User: The target is a type II toxin-antitoxin system RelE/ParE family toxin from Bacillaceae.

Target sequence: MNKVFWSDSAEKKMLSFNSEYYMIKETRDYIAIVMKDIENYLLNPFISKRYIEEKGDHKGIARIVYRKFKVYYEKVDEEIIILAIKFPGEQ

Starting minibinder sequence: MLSEEERERREAVEFAKRYPQIFLRLIREGREGEDASPELREAGLMLMDFFWDVLSSGEISEESFRAFRAKLEADPAARRELEDLAERVARESQ

All structures and binding effects discussed here are predicted, not measured.

Is the binder mutation E32L likely to strengthen binding?

Model: No, it is predicted to weaken binding greatly. E32, in the binder's second helix, has no stable contact with the target, and with leucine there the complex cannot be modelled with confidence. The mutation trades a charged side chain for a hydrophobic one, but the contacts do not explain the loss. The starting design remains the reference.

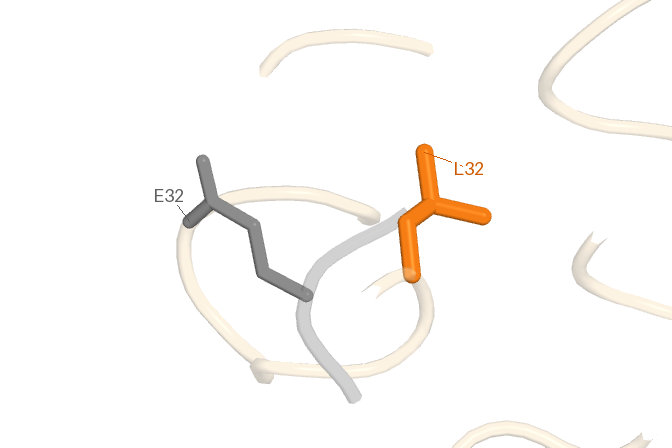
E32L, with the old side chain in gray and the new in orange; target residues, blue in close-ups, are too distant to appear here. Dashes in these pictures mark polar contacts in a single prediction; the discussion ignores those that don't recur across predictions.

User: Would you label the M48A variant a gain, a loss or neutral for binding?

Model: A large predicted loss. M48, in the binder's third helix, lies against the target's Y30 and I33. Alanine keeps a backbone hydrogen bond to Y30 but gives up the side-chain packing, which probably leaves this hydrophobic patch poorly covered.

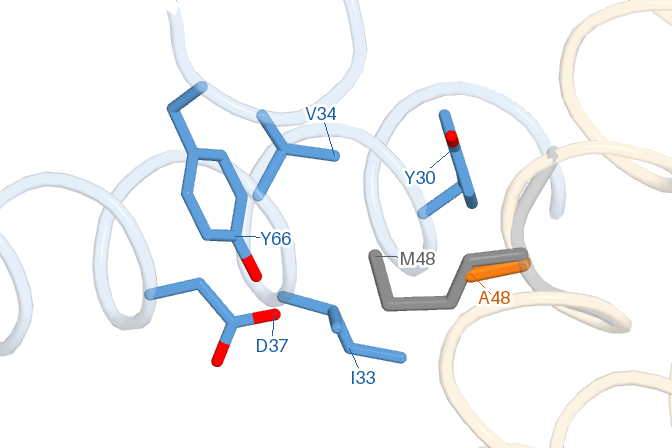
M48A with the target's Y30, I33, V34, D37 and Y66.

User: Would the binder bind better or worse after Q21M/W52Y?

Model: Much worse, by the prediction. In the second helix, Q21 hydrogen-bonds to the target's E26 and D29, whereas methionine only rests against E26. In the third, W52 spans the target's F17, Y30, F69, F87 and P88, and the smaller tyrosine no longer reaches F17 or F87. The backbone hydrogen bond between binder M48 and target Y30 also goes. Either mutation could be responsible.

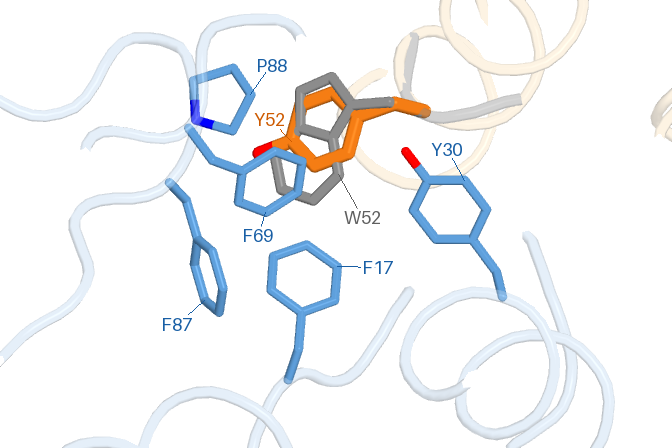
W52Y with the target's F17, Y30, F69, F87 and P88.

User: Explain briefly how L55A changes binding to the target.

Model: It boosts predicted binding. L55, in the third helix, presses against the target's F17, S19, Y22, T27 and Y30. Alanine retains just the packing with F17 and Y22 and a backbone hydrogen bond to S19. Meanwhile, binder F51 takes over from Q21 in packing against target E26. Leucine may be too bulky here, with a methyl group letting the helix settle more comfortably. The L55A variant becomes the reference.

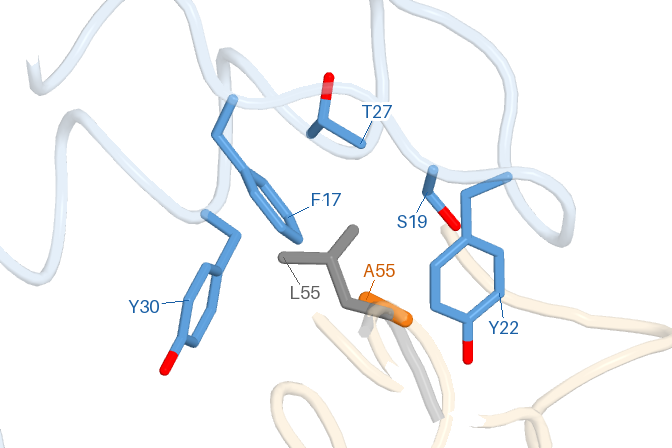
L55A with the target's F17, S19, Y22, T27 and Y30.

User: Would you expect M46F/S56T to loosen the binder's hold?

Model: No, it is expected to tighten it. Both positions lie in the third helix. Residue 46 only grazes the target's R67 before and after. S56 brushes the target's F17 and Y21, while threonine, with its extra methyl group, packs against F17.

Elsewhere, binder I27 and R31 close onto target I33, and binder M48 gives up its packing with Y30 and I33. The F17 contact is a plausible contributor, but neither mutation can be credited separately. The reference is now M46F/L55A/S56T.

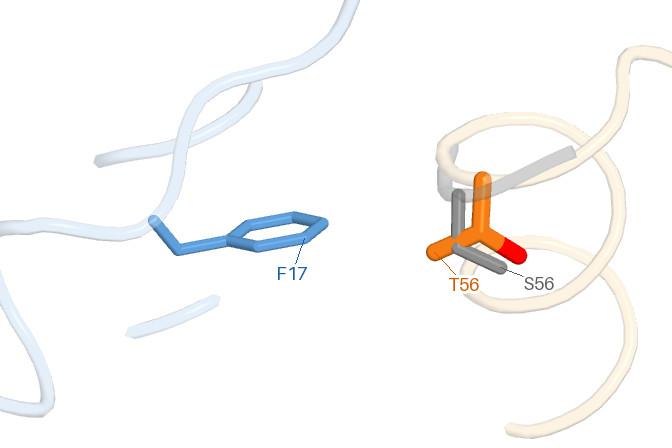
S56T with the target's F17.

User: Is E32L/M48A likely to strengthen binding?

Model: No, the prediction is much weaker binding. Binder E32 skims the target's I33 and K36 in this reference, and leucine settles against I33. M48 has a backbone hydrogen bond to target Y30 and packs against V34, whereas alanine keeps only a glancing contact with Y30. Binder R28 gains a salt bridge to target D29, but Q21 and F51 lose their interactions with target E26, and R31 comes off target I33. These shifts may outweigh the gains, though this variant cannot divide the blame.

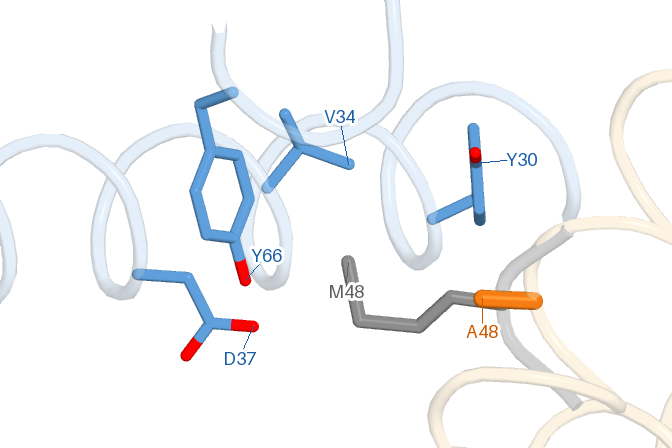
M48A in the E32L/M48A variant, with the target's Y30, V34, D37 and Y66.

User: Gain, loss or neutral: how would you label Q21R/M48A?

Model: Neutral, as predicted. Arginine at 21 gives up the hydrogen bond to target E26 and lies against K25, a like charge. A48 loses the packing with target V34 but has backbone hydrogen bonds to Y30 and R67.

Unlike in the starting design, alanine is tolerated here, perhaps because methionine no longer covers the target's Y30 and I33 in this reference. Neither mutation is carried forward.

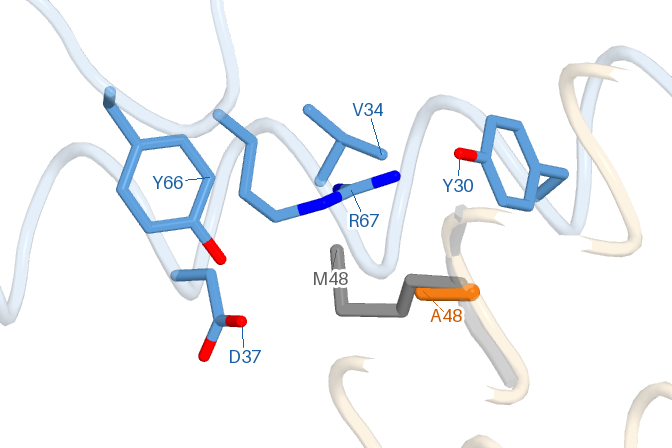
M48A in the Q21R/M48A variant, with the target's Y30, V34, D37, Y66 and R67.

User: Would binding be better or worse after Q21R/E32L?

Model: Far worse, in the model. R21 forms a salt bridge with the target's E26, packs against Y22 and hydrogen-bonds to the backbone of Y21, while L32 finds no lasting partner. Binder R28 pairs with target D29, and binder M48 meets target Y30.

However, binder A16 loses its backbone hydrogen bond to target Y22, and P20 and R28 come away from the target's E26 and I33, respectively. The new contacts seem to come at the expense of the original fit. Every variant with E32L so far fares badly, which makes it the likelier cause.

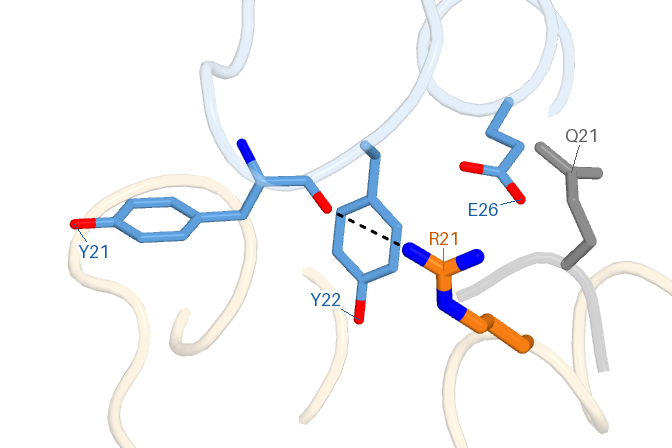
Q21R, with the old binder overlaid on the new pose, beside the target's Y21, Y22 and E26.

User: How does A55M change binding?

Model: It erodes predicted binding. Methionine keeps alanine's contacts with the target's F17, Y22 and S19 and also reaches Y30. Binder M48 adds contacts with target I33 and R67, but binder F51 leaves target E26. As with leucine, a long side chain at 55 touches more yet does worse, suggesting that space is limited.

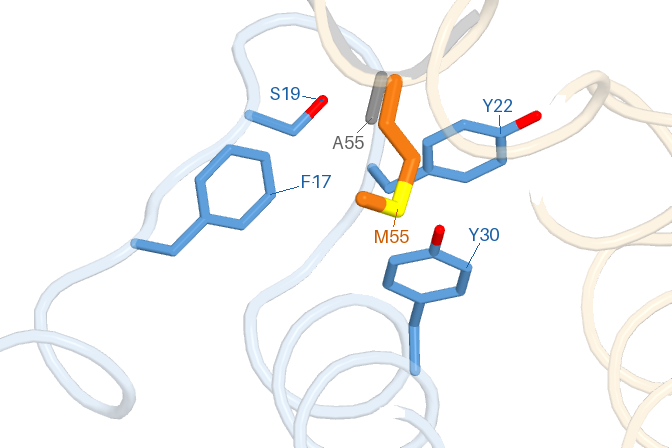
A55M with the target's F17, S19, Y22 and Y30.

User: Would you expect D49Y to loosen the hold on the target?

Model: Yes, the modelled hold loosens. D49, in the third helix, forms a salt bridge with the target's R67. Tyrosine hydrogen-bonds to that arginine and lies against it, but a neutral ring is apparently a poor substitute for an opposite charge.

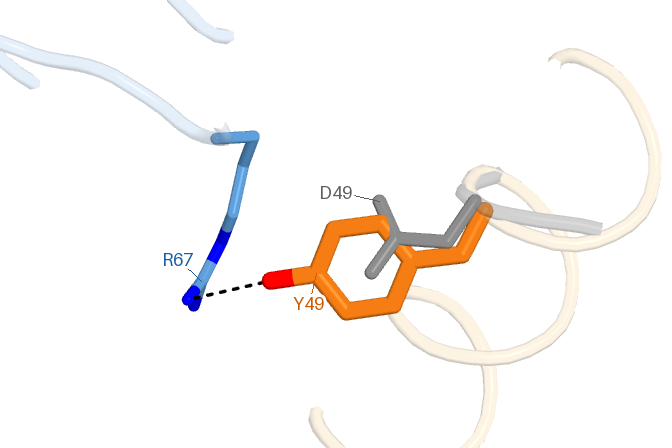
D49Y with the target's R67.

User: Is F51L likely to make binding stronger?

Model: No, it is predicted to make it far weaker. F51, in the third helix, sits against the target's Y22, E26 and Y30, and leucine keeps only the tyrosines. Binder Q21 and M48 pick up packing, but I27 and R31 withdraw from target I33. The broad aromatic ring probably fills this site better and helps position the neighboring helix.

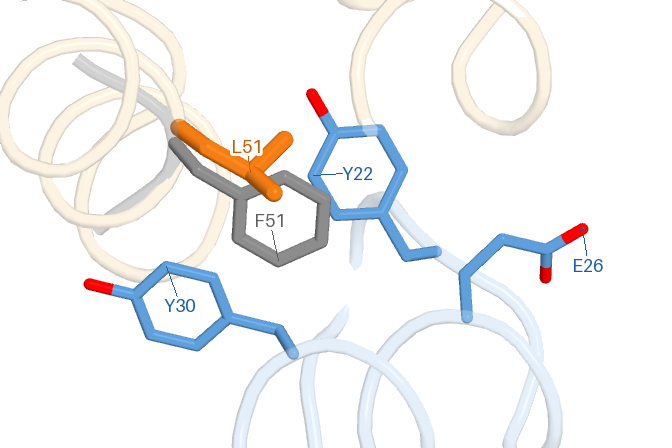
F51L with the target's Y22, E26 and Y30.

User: Label the P20H variant as a gain, a loss or neutral.

Model: A large computed loss. P20, early in the second helix, nestles against the target's Y22 and E26. Histidine packs with Y22 and hydrogen-bonds to it, but leaves E26. Despite new contacts from binder Q21, R28 and M48, A16 loses its backbone hydrogen bond to target Y22, and R28 and R31 slip off target I33. Compact, rigid proline may set how this helix approaches the target.

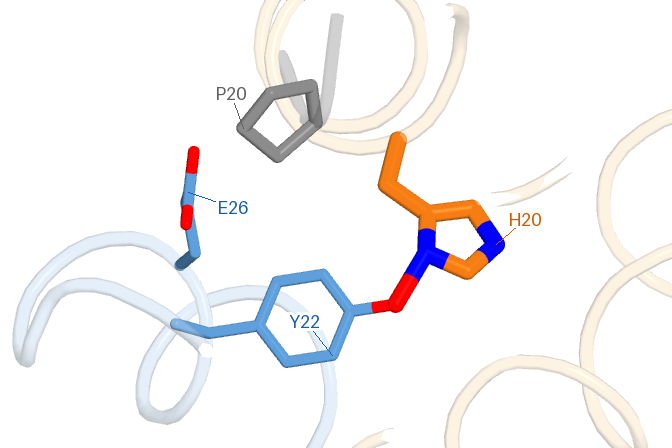
P20H with the target's Y22 and E26.

User: Would the binder do better or worse with S61R/K71R?

Model: Neither, predicted binding is similar. S61, in a binder loop, and K71, in the fourth helix, have no persistent target contacts. R61 comes near the target's like-charged K68, while R71 stays unengaged. Binder M48 adds packing against target I33, with no evident net benefit. The reference is unchanged.

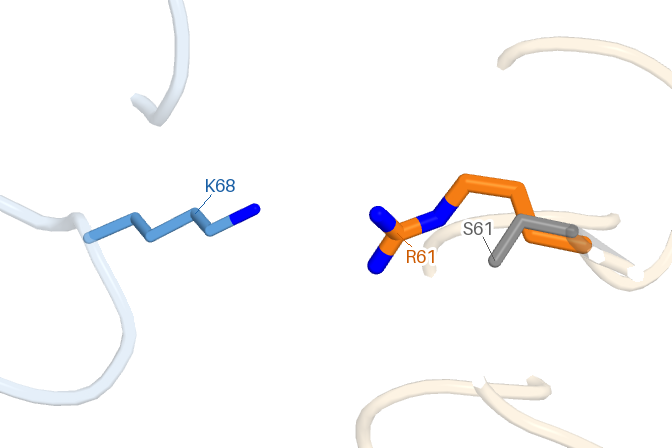
S61R with the target's K68.

User: Briefly, what does L45K/M48F do to binding?

Model: It sharply erodes modelled binding. L45, in the third helix, rests against the target's R67. Lysine keeps that packing and adds a backbone hydrogen bond, but puts a positive charge beside the arginine. F48 extends its packing beyond target V34 to Y30, I33 and R67, while binder I27 and R31 lose I33. Charge repulsion, crowding by the ring or both could account for the result.

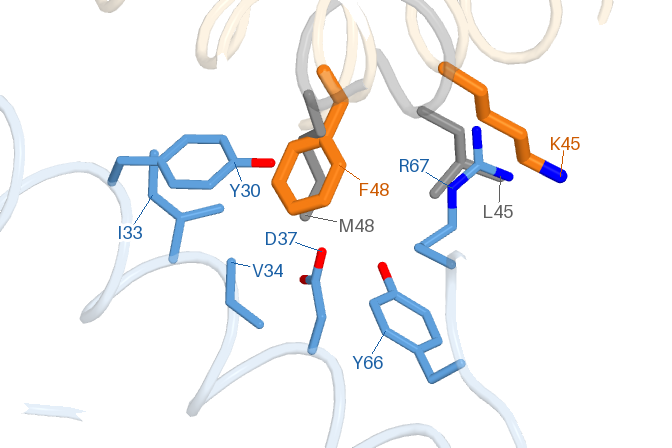
L45K/M48F with the target's Y30, I33, V34, D37, Y66 and R67.

User: Would you expect M48A/S61R to loosen the binder's grip?

Model: No, the predicted grip is about the same. A48 trades packing with target V34 for a backbone hydrogen bond to R67 and keeps the one to Y30. R61 again approaches target K68, and binder L45 stops packing against R67. These changes appear minor or offsetting, and the reference stands.

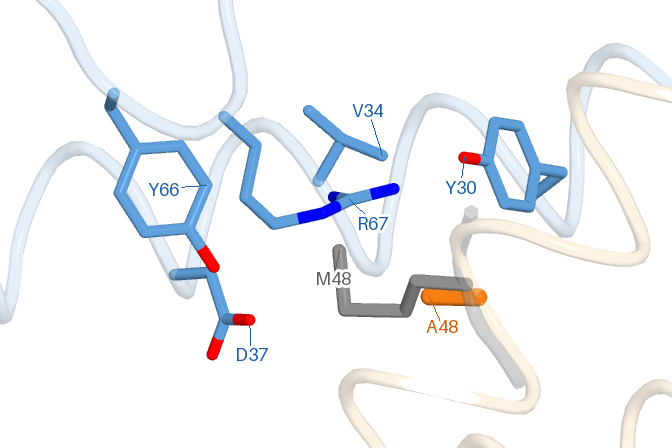
M48A in the M48A/S61R variant, with the target's Y30, V34, D37, Y66 and R67.

User: Is Q21R alone likely to strengthen binding?

Model: No, it is predicted to be neutral. The hydrogen bond to target E26 gives way to packing against K25, which may compensate for that loss and for the nearby like charge. Q21R is not kept, but its neutrality further implicates E32L in the Q21R/E32L result.

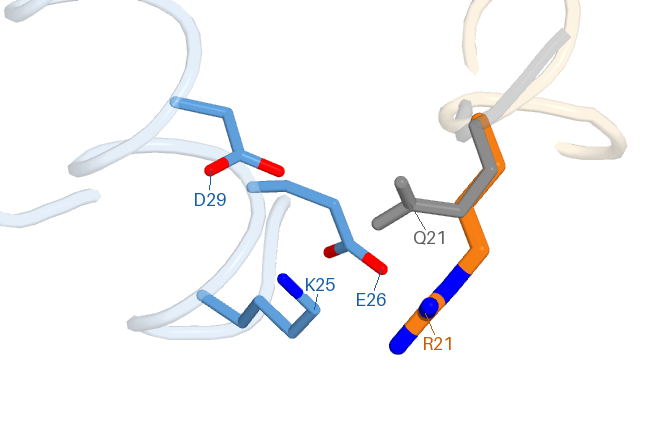
Q21R with the target's K25, E26 and D29.

User: Is M48A alone a gain, a loss or neutral on this reference?

Model: Neutral, in the prediction. Alanine again loses the target's V34 while making backbone hydrogen bonds to Y30 and R67. The same mutation is very costly in the starting design, so its effect depends on its surroundings. With binder I27 and R31 covering target I33, the methionine side chain may be dispensable. This also points to E32L as the problem in E32L/M48A. The reference keeps M48.

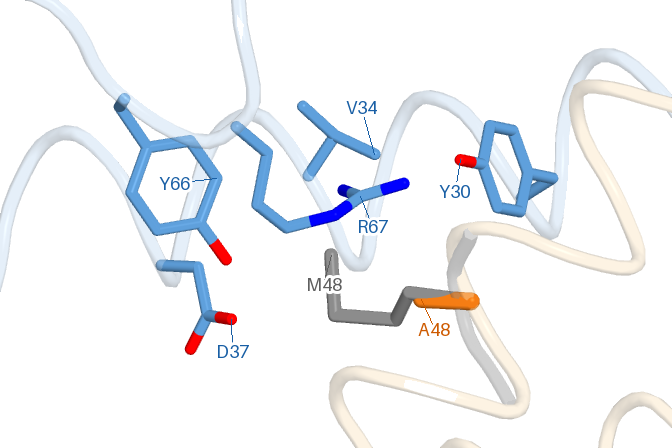
M48A alone, with the target's Y30, V34, D37, Y66 and R67.

User: Which design comes out best overall?

Model: The M46F/L55A/S56T variant, which is predicted to bind better than the starting design and has a confidently modelled interface.

Its sequence: MLSEEERERREAVEFAKRYPQIFLRLIREGREGEDASPELREAGLFLMDFFWDVATSGEISEESFRAFRAKLEADPAARRELEDLAERVARESQ

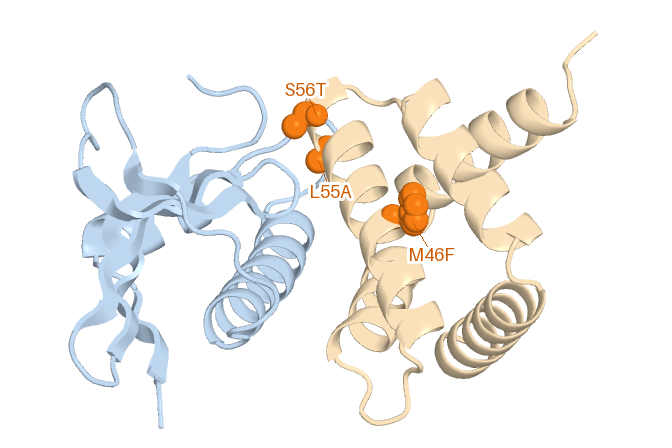
The whole final complex, with the target in pale blue, the binder in pale orange and the M46F/L55A/S56T side chains as orange spheres.

User: What does this target want from a binder?

Model: The predictions favor large rings against the target's aromatic surface: binder F51 against Y22, E26 and Y30, and probably W52 against F17, Y30, F69, F87 and P88, although W52 is changed only alongside Q21. Beside them, they favor a small alanine at 55. T56, against target F17, comes as a favorable pair with F46.

They also favor binder P20 against the target's Y22 and E26, and an acidic residue at 49 facing target R67. In the best model, binder I27, R28 and R31 cover target I33, and R31 forms a salt bridge with target D37. In that setting, binder position 48 accepts methionine or alanine, and 21 accepts glutamine or arginine.

The predictions argue against long side chains at 55, leucine at 32 or 51, histidine at 20, tyrosine at 49, and the pairs Q21M/W52Y and L45K/M48F. They also discourage trimming M48 where it still covers the target's Y30 and I33. Extra contacts that displace the existing fit tend to lower predicted binding.